# Mutating a nanobody against a WG repeat-containing protein

The starting design is a nanobody modelled against a WG repeat-containing protein from a Saprospiraceae bacterium, which it meets with CDR2, CDR3 and one face of its framework. All structures and outcomes here are computed predictions, untested by experiment.

Target: MIDRQGNPRTGRPYDQLWYAGEDRWAAELGGRYGYLDTAGQEIVPLQFEQVYSFSEGRAPYQQEQLWGYLDPDGNLITPPQFGLAWSFQNGLARVAFFEGIGFIDRSGKMAIRPDFLDVRDYSEGLARMQR

Starting nanobody: EVQLVESGGGVVQPGGSLRLSCAASGSISNIDAMAWYRQAPGKQRELVALIISDGSTNSADSVKGRFTISRVNAKDTVYLQMNSLRPEDTALYYCYMFQTVNKIVYTYWGQGTLVTVSS

Predicted starting complex, target first:
């Protein structure tokens, strides 16, 4: 039943909860993000600064301003290392490094090397997000 | 509790070199990522250089070619070799380590070591 704070006695009161694909719900409490299964069990603990939805068995997560990828069970595919990270499509995910945009495969290995980007545009985007 | 301890900071002239080091005061195993961050007065903390468990490294564009991050695989020690130092490199430099144990994230920060580049 409900406790004195209005929380379920057997569950946690999440600030945000949304379906993140692939039988995972993204949950946020106190600025920390993770994932639940369809039964409401915390499969990926609420420990990241941000998460995105799953695509092709991978989801981006953020820690200390860097993005990495994890699988639906919470295993890291990559540690946090990218400045920006996109969802997988057709076996590849677009990622950004300080020097440019590249693509990784589902194992987290660089499949297409970063192209040179206008460093000013990339730096301005990161600086604006950090402010 | 485990603490990271930085050393190697100091005052150096432009064009000079410094080597920062960072070691854990206790035992940490299976570190997934190690990094150096810096914070100059009035600015937000920013990534300087990163090394991950497979040995891959990356550095901020402002220090690329001048700074090199490295680690000792048998120990939880990370280094930052800083060459061709410039006044804009003046900052407090923080050591950072990231690990996951049973899907729980643990992060470790040092207290910082000051680097001052001035003539």
């Amino acid at each position: 039943m409900i406790d004195r704070q209005g929380n379920p006695r057997t569950g946690r009161p999440y600030d945000q909860l949304w379906y993140a694909g692939e039988d995972r719900w993204a949950a946020e409490l106190g600025g920390r993000y993770g994932y639940l299964d369809t039964a409401g069990q915390e499969i990926v603990p609420l420990q990241f600064e941000q998460v995105y939805s799953f695509s092709e068995g991978r989801a981006p997560y953020q820690q200390e301003q860097l993005w990495g990828y994890l699988d639906p069970d919470g295993n890291l595919i990559t540690p946090p290392q990218f400045g920006l990270a996109w969802s997988f499509q057709n076996g590849l995910a677009r990622v950004a490094f300080f020097e440019g945009i590249g693509f990784i495969d589902r194992s987290g290995k660089m499949a297409i090397r970063p192209d040179f980007l206008d460093v000013r545009d990339y730096s301005e985007g990161l600086a604006r997000m950090q402010r | 509790e485990v603490q990271l301890v930085e050393s190697g900071g100091g005052v150096v002239q432009p064009g000079g070199s410094l080597r920062l080091s960072c070691a854990a005061s206790g035992s940490i195993s299976n570190i997934d990522a190690m990094a150096w961050y810096r914070q100059a007065p009035g600015k937000q903390r920013e990534l300087v250089a990163l090394i991950i468990s497979d040995g891959s490294t990356n550095s901020a564009d402002s220090v690329k070619g001048r700074f090199t991050i490295s680690r000792v695989n048998a120990k939880d020690t990370v280094y930052l070799q800083m060459n061709s130092l410039r006044p804009e490199d003046t900052a407090l430099y923080y050591c950072y380590m990231f690990q996951t144990v049973n899907k729980i994230v643990y992060t470790y920060w040092g207290q910082g070591t000051l680097v001052t580049v001035s003539s």

Numbering is sequential along each chain, not by an antibody scheme. In the binder's CDR3, F98 rests against target Q63, L76 and P80, while the backbones of K103 and V105 hydrogen-bond to target Q47. In CDR2, L50 and I52 together cover target L66, P79 and Q81. Binder Y37, Y96 and W109 gather around target E64.

Each candidate mutates the reference, the best nanobody so far, and replaces it only by ranking higher.

## F98G, T100V and K103H

What do these three CDR3 mutations do? The candidate ranks far lower and cannot be placed reliably. Glycine removes the binder's F98 ring, and histidine replaces a lysine lying along target D73 and G74. Either could matter, but neither is isolated.

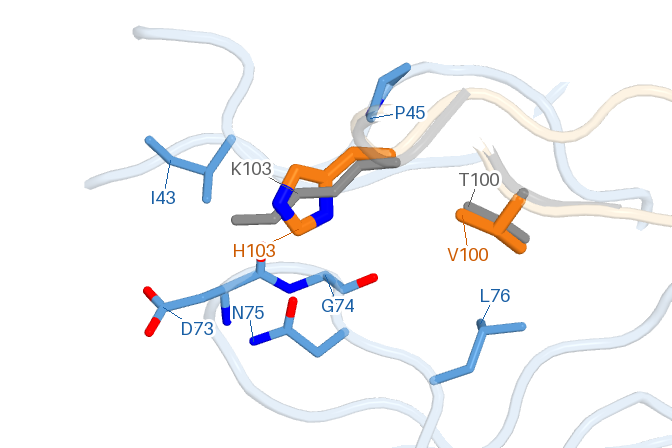
K103H and T100V laid onto the reference pose near target D73, G74 and L76, with old side chains gray, new ones orange and target residues blue. Each close-up shows one of several predicted models, with close polar atoms joined by dashes; some don't hold up in repeat predictions, and the text doesn't count them.

## D32N and N58S

How do D32N in CDR1 and N58S in CDR2 fare? They are predicted to be tolerated, with no gain. Position 32 grazes target P79 either way. Serine gives up asparagine's packing against target F97, suggesting that contact contributes little.

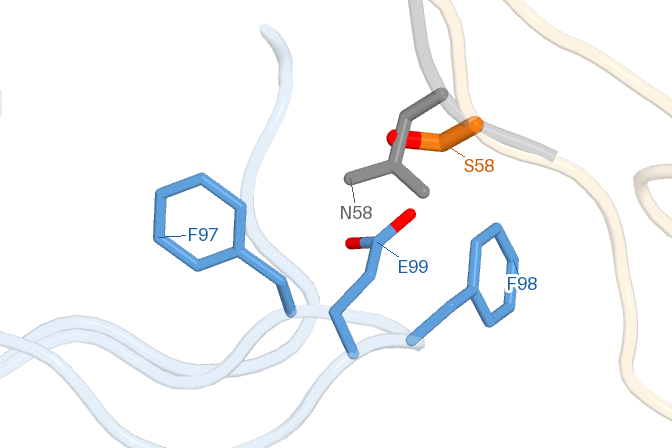
N58S beside target F97, F98 and E99.

## I104V and V105S

What if CDR3 takes the smaller side chains of I104V and V105S? The result is a poorer predicted binder. V104 only brushes target P45, where isoleucine packed. S105 keeps the backbone bond to target Q47 but trades packing there for another hydrogen bond, which apparently cannot offset the lost nonpolar contact.

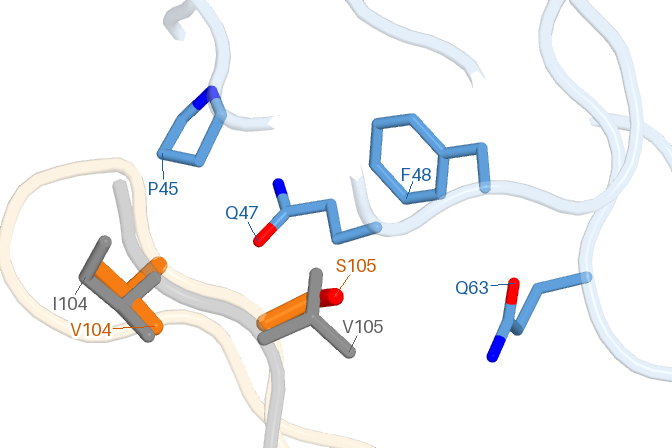
V105S and I104V near target P45, Q47 and F48.

## A33L, N58R and I104V

What happens when I104V accompanies A33L in CDR1 and N58R in CDR2? This candidate ranks higher and becomes the reference. Leucine reaches target P80, whereas alanine only skimmed P79. Arginine retains target F97, adds F82 and hydrogen-bonds to Q81. Since V104 again loses packing, the longer side chains probably supply the gain, in unknown shares.

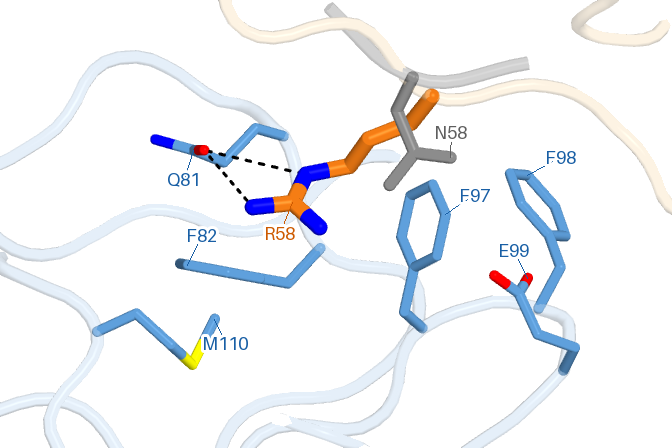
N58R among target Q81, F82, F97 and E99.

## L33G, L50R and R58Q

How does the new reference respond to these CDR1 and CDR2 mutations? They are predicted to be severely damaging, leaving no dependable pose. Binder L33 and L50 had covered target P80, L66 and Q81. Removing one side chain and charging the other may spoil that packing, though losing R58 could also contribute.

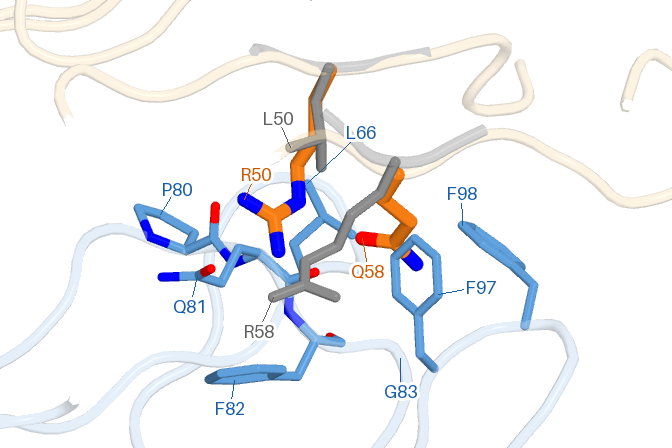
R58Q and L50R laid onto the reference pose near target L66, Q81 and F97.

## D32E, R58Y and V104T

What follows from these mutations, one in each CDR? The candidate ranks worse. Tyrosine still meets target F97 but lacks arginine's contact with F82 and hydrogen bond to Q81. Binder L50 also loses target Q81. Positions 32 and 104 stay peripheral, making R58Y the likeliest cause.

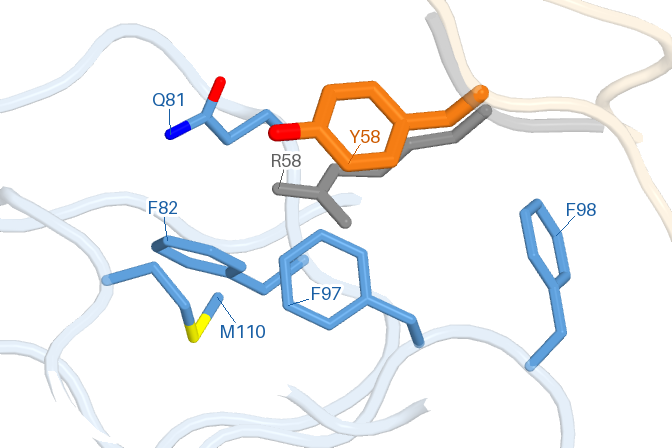
R58Y near target Q81, F82 and F97.

## T107Q

Does T107Q, late in CDR3, alter the ranking? Hardly at all, so the reference stays. Glutamine packs against and hydrogen-bonds to target Q63, which threonine scarcely reached, while binder R58 loses target F82. A new hydrogen bond may gain little when it replaces bonds to water.

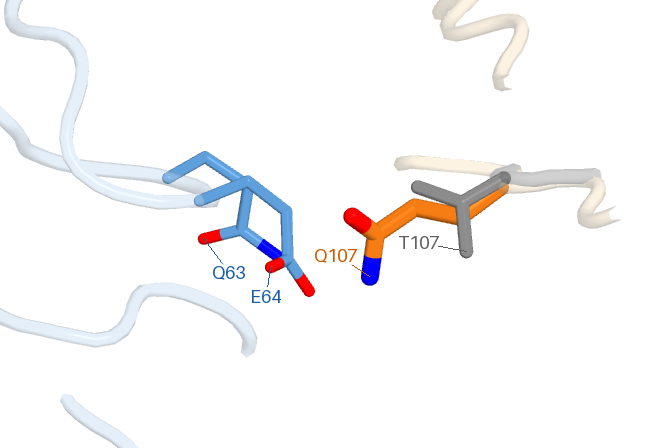
T107Q beside target Q63 and E64.

## R58Y, S59N and Y96S

What about R58Y and S59N in CDR2, with Y96S in CDR3? Predicted binding falls sharply, and the pose is uncertain. Besides losing the arginine, the binder sheds a ring that lay against target E64, so it may be weakened at two separate places.

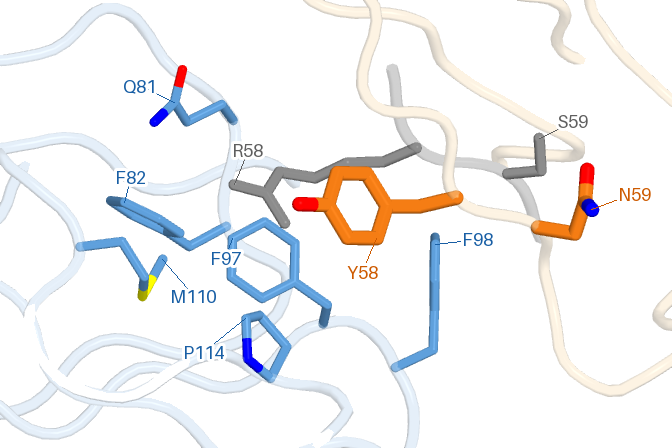
R58Y and S59N near target Q81, F82, F97 and F98.

## R58M, F98L and K103S

Where does R58M rank alongside the CDR3 mutations F98L and K103S? Far below the reference, with no trustworthy placement. All three original side chains had substantial contacts. Leucine remains nonpolar but may not span target Q63, L76 and P80 as the ring does, although the blame cannot be divided.

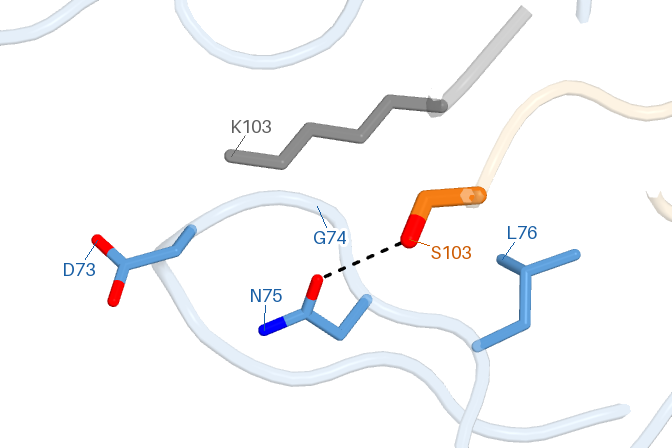
K103S beside target D73, G74 and N75.

## I52Y and F98N

What if CDR2 gains a ring through I52Y while CDR3 gives one up through F98N? This is a much poorer predicted binder, again without a reliable pose. Tyrosine may crowd target P79 and Q81, where isoleucine fitted, and polar asparagine seems ill suited to target L76 and P80.

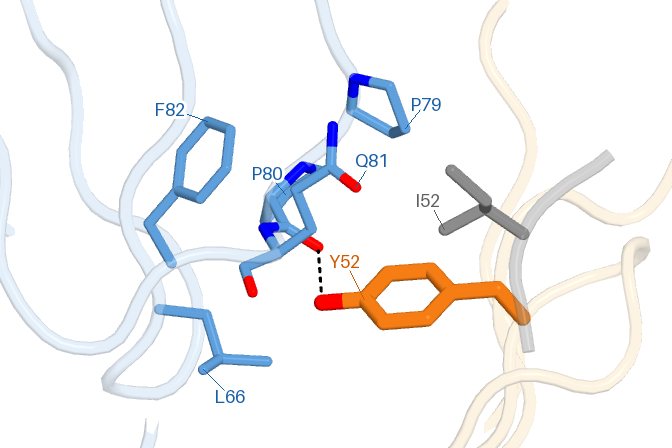
I52Y near target P79, P80 and Q81.

## D32E

What does D32E in CDR1 do alone? It ranks about level and is not kept. Glutamate still only grazes the target, at L76 and P79, and binder R58 loses target F82 without evident cost. This points to R58Y or V104T in the earlier combination.

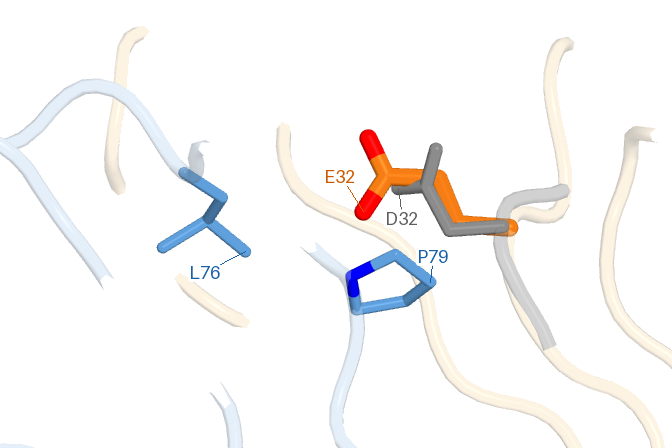
D32E near target L76 and P79.

## S59W

How does the much larger side chain of S59W fare in CDR2? It is predicted to boost binding and joins the reference. Serine lightly touched target F97, F98 and E99, and tryptophan merely brushes target F98, so the contacts do not explain the gain.

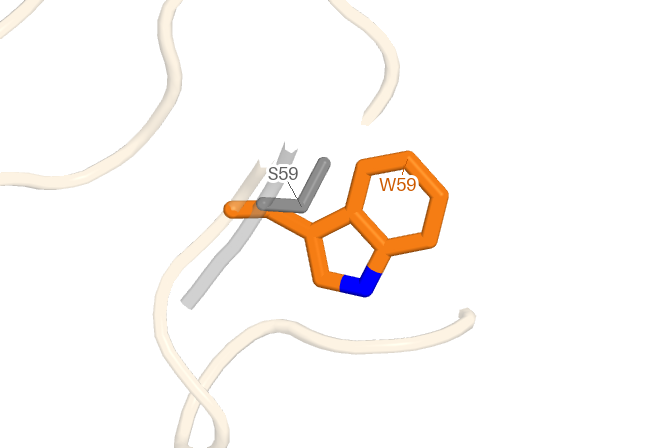
S59W, with no target residue close enough to draw.

## S56T and T100V

What comes of pairing S56T in CDR2 with T100V in CDR3? The candidate ranks better, and both mutations carry forward. T56 edges up to target Q81, where serine had no steady contact, and binder D32 now settles against target P79. Valine keeps threonine's contact with target L76 and may suit that nonpolar neighbour better, though neither mutation is tested alone.

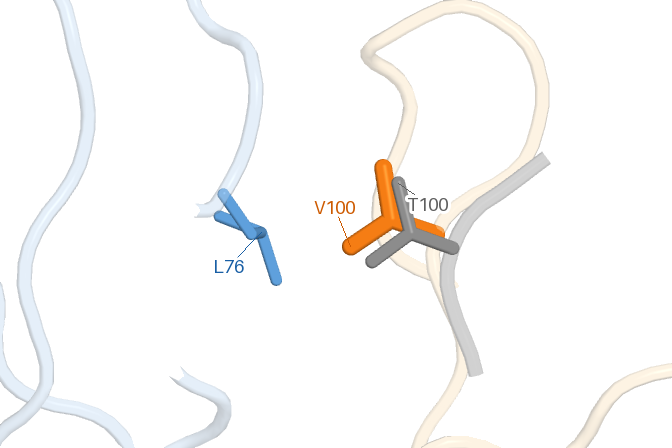
T100V beside target L76.

## V105H

Can histidine stand in for valine at CDR3 position 105? V105H ranks far worse. Histidine still lies against target Q47 and F48, but binder positions 103 and 105 both lose their backbone bonds to target Q47. Packing against target D73 and P79 also diminishes. The larger ring probably pushes the loop out of position.

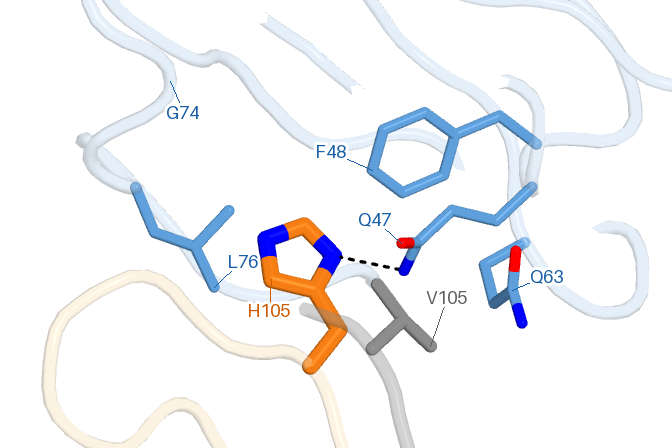
V105H near target Q47 and F48.

## D32N, L33M and I52G

What is the effect of D32N and L33M in CDR1 with I52G in CDR2? Together they are predicted to diminish binding. Methionine covers target P79 as well as P80, and binder L47 gains target F98. However, N32 loosens from target P79, G52 abandons target P79 and Q81, and L50 loses target L66. Removing the isoleucine side chain is plausibly the main cost.

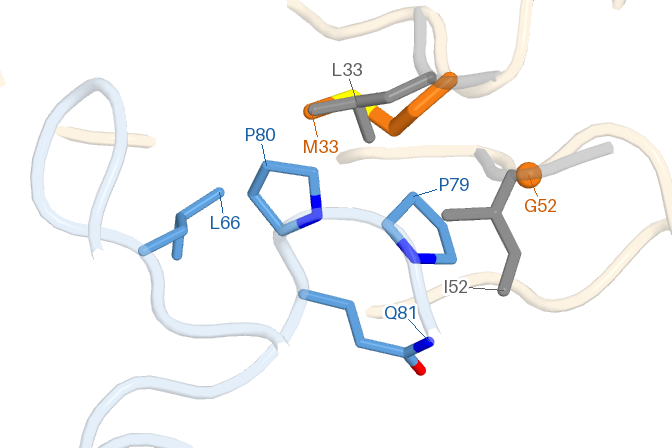
L33M and I52G near target L66, P79, P80 and Q81.

## L33F, L50F and T56V

How do two phenylalanines and T56V fare across CDR1 and CDR2? The candidate ranks much lower. Both rings keep the leucines' partners, and F33 adds target L66. Yet binder R58 and V56 lose target Q81, and D32 loses its packing against target P79, suggesting that the added bulk displaces neighbours.

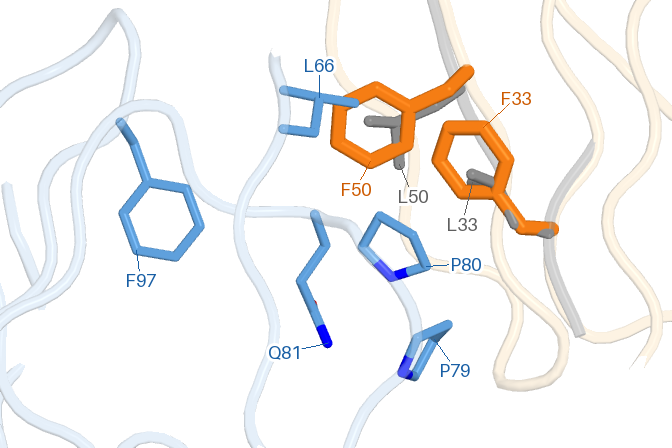
L50F and L33F near target L66, P80 and Q81.

## L33Y and T56N

What about L33Y in CDR1 with T56N in CDR2? The pair is predicted to be strongly damaging. Tyrosine covers target P79 and P80, but packing is lost between binder D32 and target P79, and between binder L50 and target L66. N56 finds no steady partner. A ring at position 33 may be too bulky, though both aromatic candidates also change position 56.

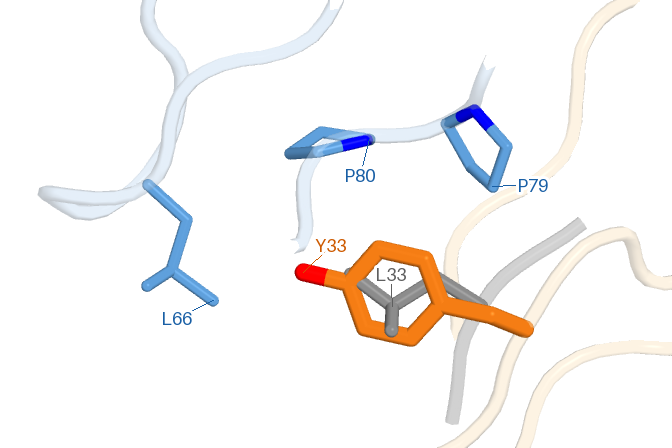
L33Y near target L66, P79 and P80.

## The resulting design and what the target wants

The best design carries A33L, S56T, N58R, S59W, T100V and I104V. It ranks far higher than the start, and its interface is confidently predicted.

Final nanobody: EVQLVESGGGVVQPGGSLRLSCAASGSISNIDLMAWYRQAPGKQRELVALIISDGTTRWADSVKGRFTISRVNAKDTVYLQMNSLRPEDTALYYCYMFQVVNKVVYTYWGQGTLVTVSS

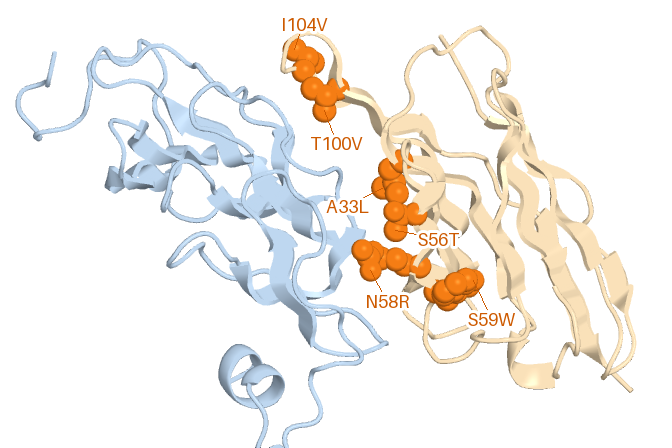
The final complex, with the target pale blue, the binder pale orange and side chains that differ from the start as orange spheres.

The predictions favor medium-sized nonpolar side chains at binder positions 33, 50 and 52, covering target L66, P79, P80 and Q81. At binder position 58 they favor arginine, which in the final model hydrogen-bonds to target Q81, lies against F82 and F97, and forms a salt bridge with E99. Binder W59 is favored for reasons that remain unclear.

In CDR3, the preferred arrangement has F98 and V100 against target L76, K103 along target D73 to N75, and a compact V105 that preserves the backbone bonds to target Q47. Binder Y37, R45, Y96 and W109 surround target E64, although none is tested alone.

The predictions argue most directly against histidine at binder position 105. With less certainty, because the mutations come in groups, they also disfavor replacing binder F98 or R58, putting glycine or an aromatic ring at 33 or 52, and adding charge or bulk at 50.